A nanobody against blue-light-activated histidine kinase 1

The starting design is a nanobody of 113 residues: DVQLQASGGGSVQAGGSLRLSCVASQNVSDFYLVGWYRQVPGSQRERVALILGGLILYAGSVEGRFTISRDNAKNSIYLQMNNLKPEDSAVYYCRAYNSYSYWGQGTQVTVSS

It sits against blue-light-activated histidine kinase 1 from Pseudomonadota, represented by this sequence, which may be a single domain: MVTSLTDDQLRSLLETEEQDMSVVFSDPNVPDNPMIFVSDEFERQTGYTSAEAVGRNCRFLQGPETNPFAIEAIRQGLKAQTRFTIDVLNYRKDGMPFMNRLRIRPIIDGDGRLIFFAGAQNPV

In silico complex, binder last:
Amino acid sequence: MVTSLTDDQLRSLLETEEQDMSVVFSDPNVPDNPMIFVSDEFERQTGYTSAEAVGRNCRFLQGPETNPFAIEAIRQGLKAQTRFTIDVLNYRKDGMPFMNRLRIRPIIDGDGRLIFFAGAQNPV
Amino acid sequence: DVQLQASGGGSVQAGGSLRLSCVASQNVSDFYLVGWYRQVPGSQRERVALILGGLILYAGSVEGRFTISRDNAKNSIYLQMNNLKPEDSAVYYCRAYNSYSYWGQGTQVTVSS
């Protein structure tokens, strides 16, 4: 099994509609499911650079007005390893809130093992 | 309290090679993420290569030319850079992360055409 990947190999895992979106990959096999990759559009939409975001769980984008039911729904969707969509209030680096329509799906290898989550983000 | 000391930069002609080293003041195995970033003046730091868990991730622009490795016995992280191009010129920073991000001081790489 190859233990290294490039950005192009990660992008090849994206669906057609995800290619132009703010996208992240996270690795659930590392403690706390940190982001391992964020797209340029993620940086534009959130105001955080890749260096600031990679290594952290994406919950850091949440804030005081984020609906706790949305947070719990995300947690349950990740635990269930299913495709889901939810609107969650996030905050830019400058503190401006935005409603994020978050689409998360598991990336599963041929042996049925979860290797990544892909998250696509669309401000609504 | 964690300190990272980067070294190995320098000037080379295009097509040349350099090996960067980053020595940590504590065990590099204590970090979930170690790696190398680079920065050109006026730009944000960009990811070059990371080791995270059992995964190595390379920027597409360096794939096949750069190799990241770690030596836990020496508390060191390395970046072997082959077939260097002028666009690889930058200050290279090593990073170690567990719940807080630690950065080396940077080492300049300059590639002349």

All structures and outcomes here are computed, not measured. Residues are numbered sequentially along each chain, without an antibody numbering scheme.

The binder's CDR2 loop lies along the target's N-terminal strand, where binder Ile56 and Tyr58 make backbone hydrogen bonds to target Thr3, Leu5 and Asp7. Binder Leu52, Leu55 and Leu57 cover a hydrophobic patch formed by target Leu5, Leu10, Ile36 and Phe116. From CDR1 and CDR3, Leu33, Arg95 and Tyr97 meet the target loop at Val54 to Arg56. In the framework, Tyr37 and Trp103 rest on target Ala51, and Arg47 forms a salt bridge with target Asp7.

Each variant mutates the working design, meaning the best binder so far, and is compared with it.

Binder Gly54, in CDR2, only grazes target Thr3. What would you anticipate for binding after Gly54Asn?

Prediction: An improvement, and Gly54Asn joins the working design. The asparagine rests against target Met1, so the gain may come from adding a side chain where glycine offers none.

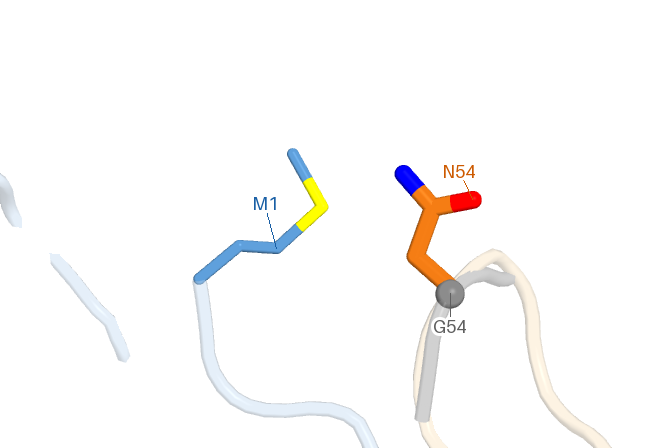
Gly54Asn beside target Met1, with the old side chain in gray, the new in orange and target residues in blue. Here and below, any dashes link polar atoms that lie close in one sampled model; the description keeps to bonds found in a majority of the models.

Binder Leu55 nestles against target Leu5, Ile36 and Phe116. Does binding rise after Leu55Met?

Prediction: No, it is expected to fall. Methionine keeps target Ile36 and Phe116 but leaves Leu5. Binder Asn54 loses target Met1 and binder Arg95 loses a hydrogen bond to target Ala51, although binder Tyr97 gains one to target Gly55. A flexible, unbranched chain may seat the loop less well.

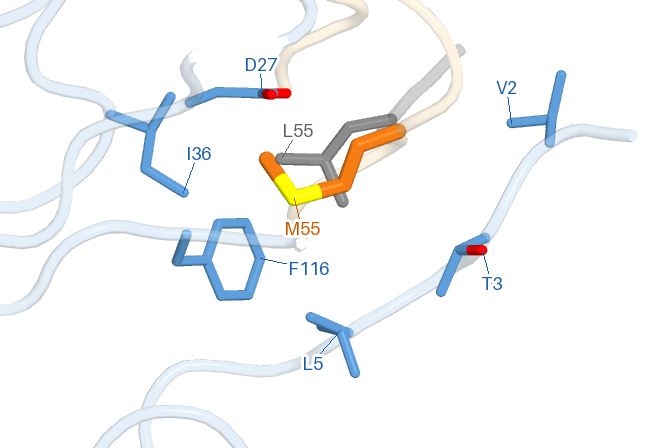
Leu55Met among target Leu5, Ile36 and Phe116.

In CDR1, binder Leu33 leans on target Val54. Is the Leu33Lys variant a stronger binder than the working design?

Prediction: No, it is modelled as far weaker. No reliable bound arrangement emerges, so the new contacts are unknown. A charged group is probably a poor partner for the nonpolar valine.

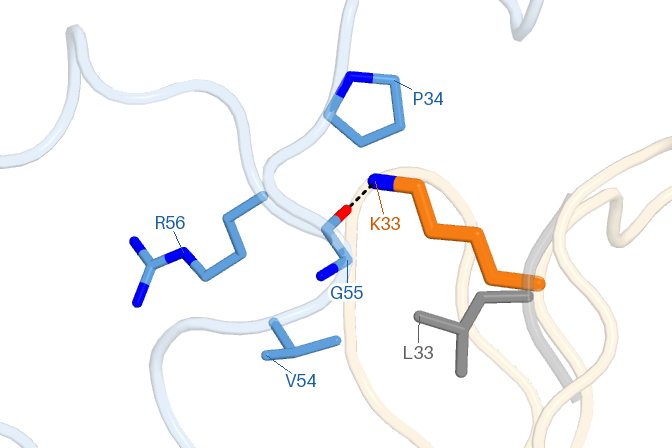
Leu33Lys with target Pro34, Val54, Gly55 and Arg56.

Binder Asn54 touches target Met1. Relative to the working design, does the Asn54Asp variant bind more tightly or more loosely?

Prediction: Neither; computed affinity is about the same, and Asn54 stays. Aspartate keeps the contact with target Met1 and adds a backbone hydrogen bond with target Thr3. Its similar size may be why it is tolerated despite the charge.

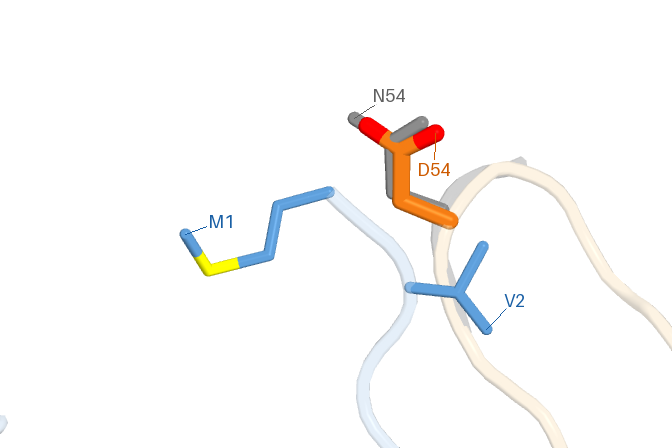
Asn54Asp near target Met1 and Val2.

Binder Leu55 contacts target Leu5, Ile36 and Phe116, binder Leu57 contacts target Leu5, Thr6 and Leu10, and binder Tyr58 pairs its backbone with target Leu5. What would you expect from Leu55Phe, Leu57Lys and Tyr58His together?

Prediction: A large decline in modelled binding, with no dependable placement on the target. Lysine in the hydrophobic patch is a plausible cause, but the effects of the three mutations cannot be separated.

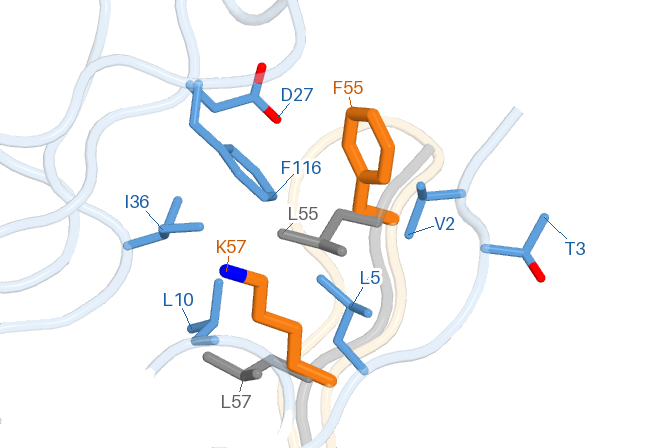
Leu55Phe and Leu57Lys, overlaid on the earlier design's pose, with target Leu5, Leu10, Ile36 and Phe116.

Binder Gly53 makes only a glancing contact with target Val30. Does Gly53Phe increase binding?

Prediction: No, predicted binding drops sharply, and the geometry of the complex becomes uncertain. This part of CDR2 probably lacks room for an aromatic ring.

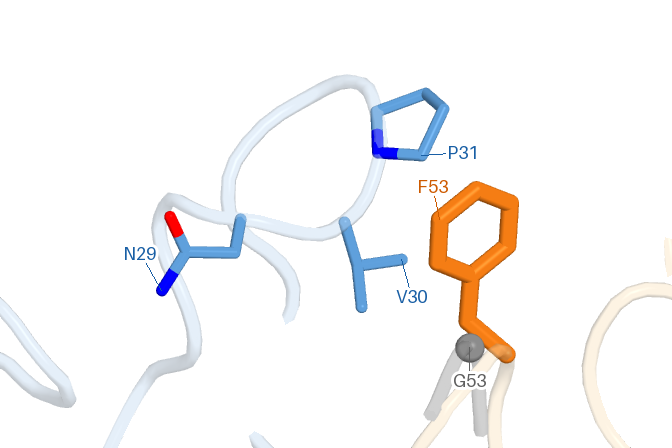
Gly53Phe beside target Asn29, Val30 and Pro31.

Binder Tyr32, in CDR1, lies against target Val30 and Pro34 and hydrogen-bonds to the backbone of target Gly55. Does Tyr32Trp make a stronger binder?

Prediction: No, it is predicted to be weaker. Tryptophan retains only the contact with target Val30. The larger ring seems to fit this loop surface less well, and it lacks tyrosine's hydroxyl.

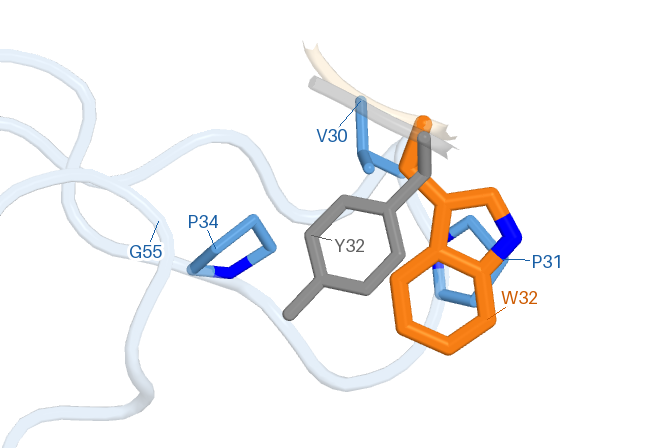
Tyr32Trp with target Val30, Pro31, Pro34 and Gly55.

Binder Leu55 sits on target Leu5, Ile36 and Phe116. Is binding tighter or looser with Leu55Ile?

Prediction: Neither; expected affinity roughly matches the working design, which keeps leucine. Isoleucine holds only target Phe116, so the contacts alone do not explain the tie. A branched hydrophobic side chain of this size may be enough.

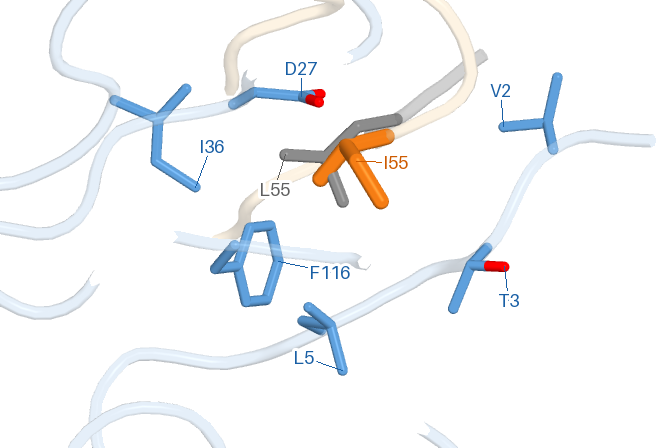
Leu55Ile among target Leu5, Ile36 and Phe116.

Binder Leu57 fits against target Leu5, Thr6 and Leu10. If you tried Leu57Trp, what would you anticipate?

Prediction: A steep decline in computed binding, without a trustworthy bound structure. Tryptophan is also hydrophobic, so the likely problem is its bulk, which could push apart the paired backbones nearby.

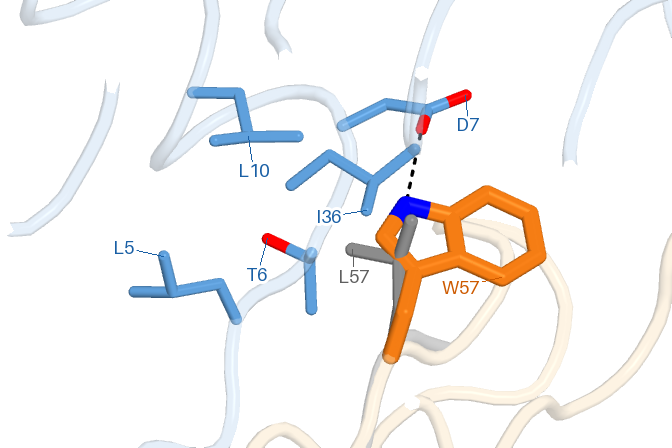
Leu57Trp with target Leu5, Thr6, Leu10 and Ile36.

Leu57Asn puts a polar side chain of similar size where that same leucine meets target Leu5, Thr6 and Leu10. Does binding rise?

Prediction: No, it is expected to fall a long way, and the binder finds no well-defined position. Size alone appears insufficient, since an amide would give up contact with water for a mostly nonpolar surface.

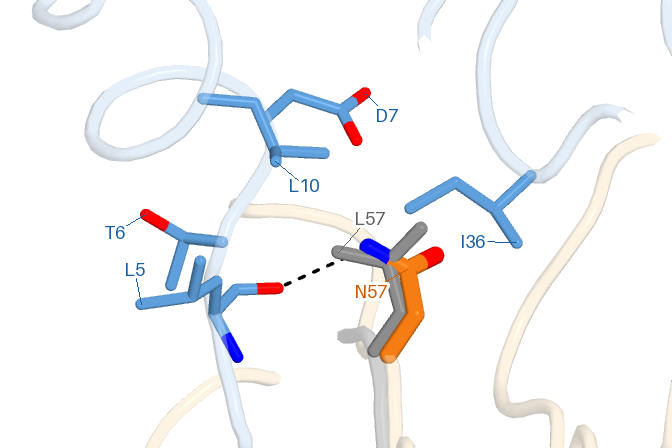
Leu57Asn beside target Leu5, Thr6, Leu10 and Ile36.

Target Asp7 lies near binder Leu57 and its target partners Leu5, Thr6 and Leu10. Is the Leu57Arg variant stronger than the working design?

Prediction: No, it is modelled as much weaker, with no convincing complex. Any attraction to the aspartate apparently fails to repay the lost hydrophobic fit. Together, the replacements at this position suggest that both size and nonpolar character matter.

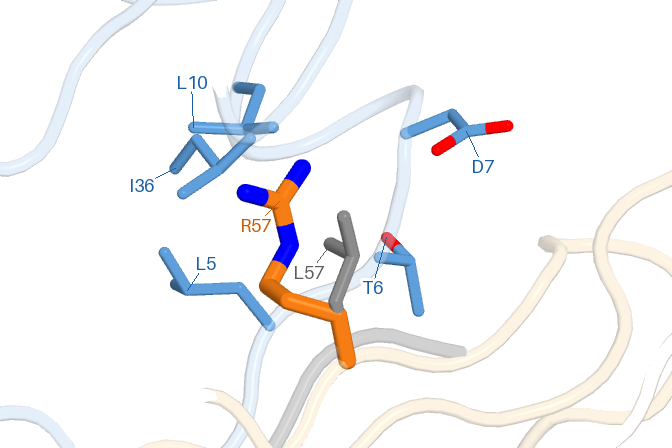
Leu57Arg, overlaid on the earlier design's pose, with target Leu5, Thr6, Asp7 and Leu10.

Binder Tyr32 contacts target Val30, Pro34 and the Gly55 backbone, binder Val34 has no consistent target partner, and binder Gly53 brushes target Val30. Is a variant with Tyr32Val, Val34Met and Gly53Ser tighter or looser?

Prediction: Far tighter as modelled, and all three mutations enter the working design. Val32 only skims target Val30 and Pro34, Ser53 grazes target Val2, and Met34 has no lasting target contact. Binder Asn54 trades target Met1 for a hydrogen bond to target Asp27. The new residues' contacts do not explain so large a gain. The loops may settle differently, but no single mutation can be credited.

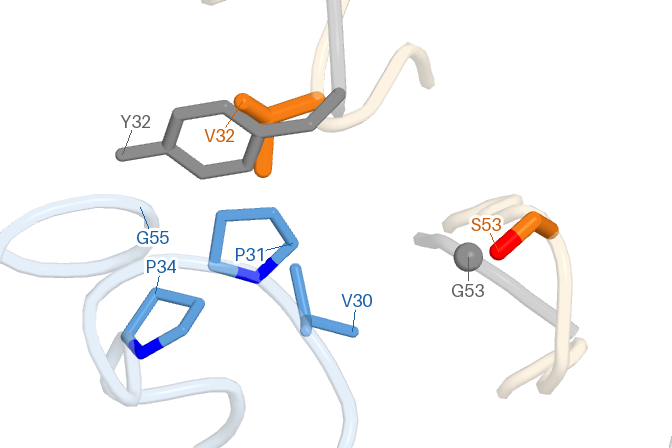
Tyr32Val and Gly53Ser with target Val30, Pro31, Pro34 and Gly55.

Binder Leu55 now touches target Thr3, Leu5, Ile36 and Phe116, binder Leu57 touches target Leu5, Thr6 and Leu10, and binder Ala59 just reaches target Asp7. What would you expect from combining Leu55Asn, Leu57Ser and Ala59Ser?

Prediction: A severe decline in predicted binding, leaving the binder's placement unresolved. Making both leucines polar probably strips away much of the hydrophobic interface, though each mutation's share is unknown.

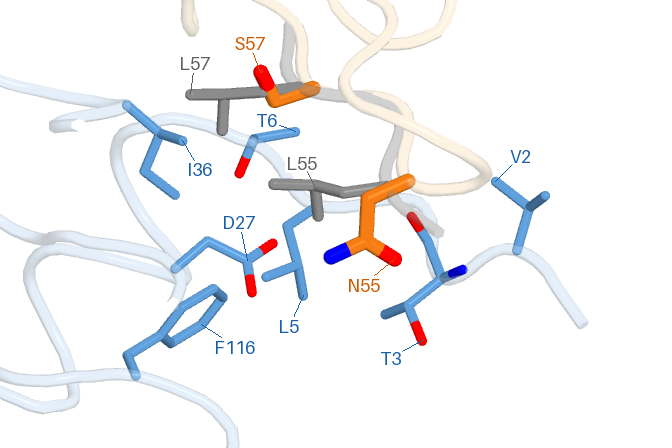
Leu55Asn and Leu57Ser, overlaid on the earlier design's pose, with target Leu5, Thr6, Ile36 and Phe116.

In CDR3, binder Tyr97 lies across target Gly55 and Arg56. Does binding rise after Tyr97Asp?

Prediction: No, computed binding falls steeply. Aspartate makes only faint contact with target Val54 and Gly55 and forms no salt bridge with target Arg56. Binder Asn54 also loses its bond to target Asp27, and binder Leu55 leaves target Ile36. The ring's broad surface seems more useful here than a complementary charge.

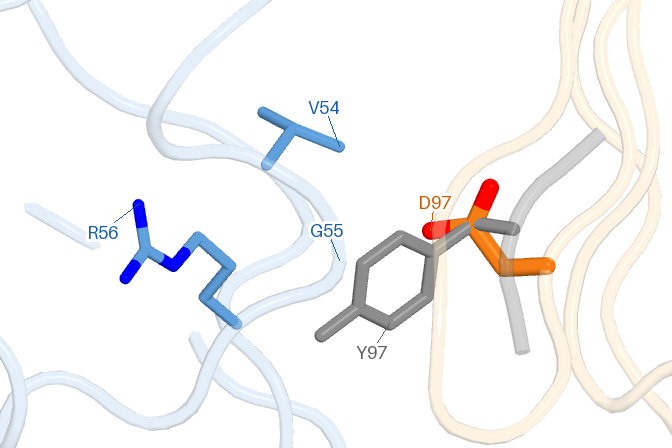
Tyr97Asp beside target Val54, Gly55 and Arg56.

Binder Arg95, also in CDR3, hydrogen-bonds to the backbone of target Val54. Is the Arg95Tyr variant a stronger binder?

Prediction: No, it is expected to be far weaker, and it cannot be placed reliably. A rigid ring probably cannot reach the backbone as arginine's long, flexible hydrogen-bond donor does.

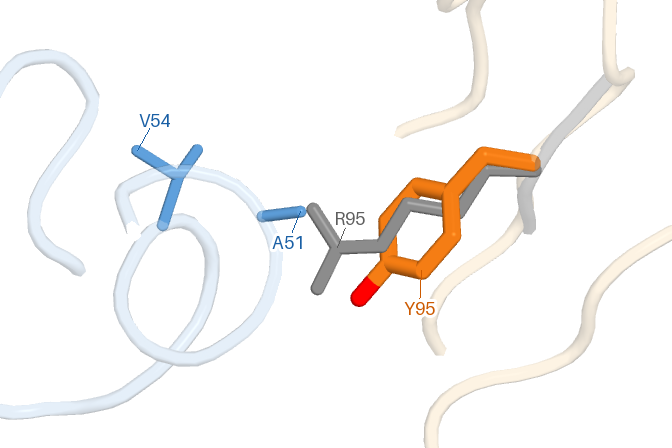
Arg95Tyr, overlaid on the earlier design's pose, with target Ala51 and Val54.

Binder Ser53 lightly brushes target Val2. Does Ser53Ile tighten or loosen binding?

Prediction: Modelled binding is much looser. Isoleucine gains contact with target Val30, but binder Leu52 loses that same partner. Binder Asn54 also gives up its bond to target Asp27, and binder Leu57 leaves target Leu5. As with phenylalanine, bulk at position 53 appears to unseat CDR2.

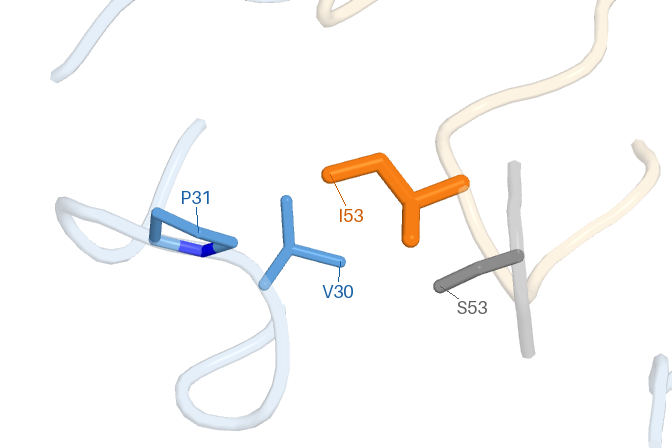
Ser53Ile near target Val30 and Pro31.

Binder Tyr58 makes backbone hydrogen bonds with target Leu5 and Asp7. What outcome would you anticipate from Tyr58Asp?

Prediction: A large decline in expected binding, with no settled bound arrangement. Aspartate could in principle make the same backbone bonds, so those contacts do not explain the loss. The ring may support the binder's local fold, or the new charge may be repelled by target Asp7 and Asp8.

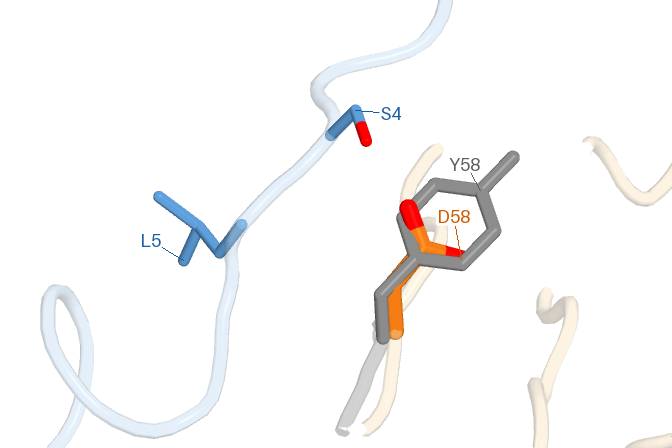
Tyr58Asp with target Ser4 and Leu5.

Binder Asn98, in CDR3, has no persistent contact with the target. Does binding rise after Asn98Asp?

Prediction: Yes, it is predicted to rise, and Asn98Asp is carried forward. Aspartate has no persistent target contact either, while binder Leu57 gains contact with target Ile36. The effect is presumably indirect, and the contacts do not reveal how it arises.

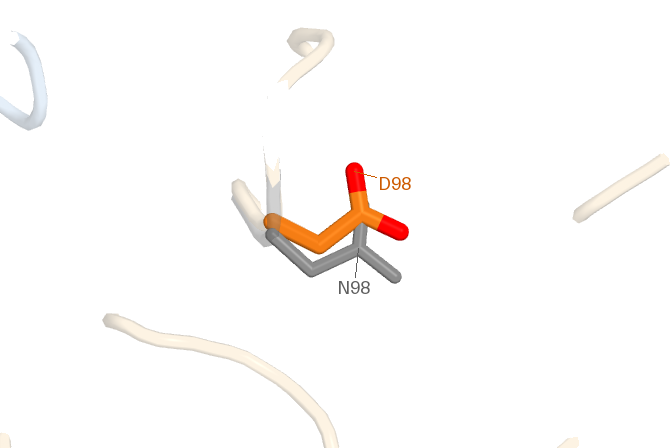
Asn98Asp, with no target residue close enough to be drawn.

Binder Asn54 hydrogen-bonds to target Thr3 and Asp27, binder Leu55 rests on target Thr3, Leu5, Ile36 and Phe116, and binder Tyr97 covers target Gly55 and Arg56. Do Asn54Thr, Leu55Phe and Tyr97Lys together make a stronger binder?

Prediction: No, the variant is computed to be far weaker. Thr54 keeps the bond to target Asp27 and touches Asn29 but loses Thr3. Phe55 exchanges target Leu5 for Asp27, and Lys97 keeps only target Gly55. Binder Val32, Leu33 and Leu57 lose target Pro34, Val54 and Ile36, respectively. Crowding in the patch and repulsion from target Arg56 are both possible, but neither is isolated.

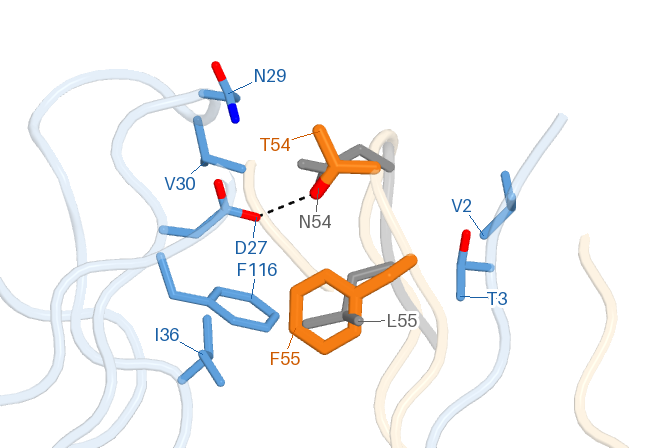
Leu55Phe and Asn54Thr with target Thr3, Asp27, Asn29, Ile36 and Phe116.

The best design overall carries Tyr32Val, Val34Met, Gly53Ser, Gly54Asn and Asn98Asp. It is predicted to bind far better than the start, with a confidently modelled interface.

Its sequence is: DVQLQASGGGSVQAGGSLRLSCVASQNVSDFVLMGWYRQVPGSQRERVALILSNLILYAGSVEGRFTISRDNAKNSIYLQMNNLKPEDSAVYYCRAYDSYSYWGQGTQVTVSS

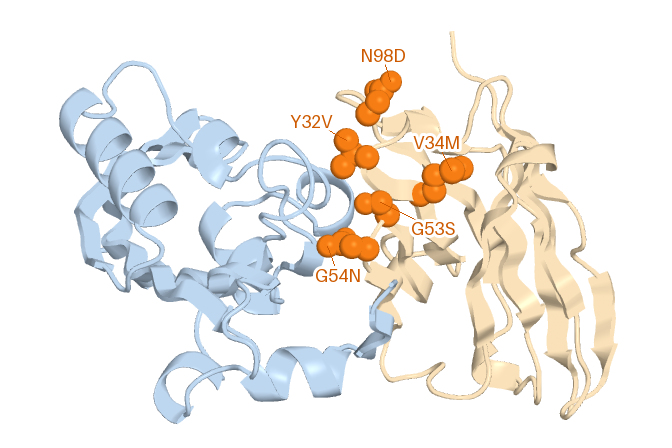
The whole final complex, with the target in pale blue, the binder in pale orange and side chains that differ from the start as orange spheres.

What does this target want from a binder? The predictions favor a CDR2 whose backbone pairs with the target's N-terminal strand through binder positions 54, 56 and 58, while medium-sized hydrophobic side chains cover target Leu5, Leu10, Ile36 and Phe116. Binder position 57 favors leucine over every replacement tried, and position 55 accepts leucine or isoleucine but does less well with methionine. Position 53 is best kept small, position 54 suits asparagine or aspartate, and position 58 favors tyrosine over aspartate.

Against target Ala51 and the loop at Val54 to Arg56, the predictions favor the binder's nonpolar Leu33, hydrogen-bonding Arg95 and aromatic Tyr97. They also favor binder Val32, Met34 and Ser53 as a set, along with Asp98, although these make little or no direct contact. They argue against bulky groups at binder positions 53 and 57, tryptophan at 32, polar or charged replacements for the interface leucines, and giving up a well-fitted side chain merely to put an opposite charge near target Asp7 or Arg56.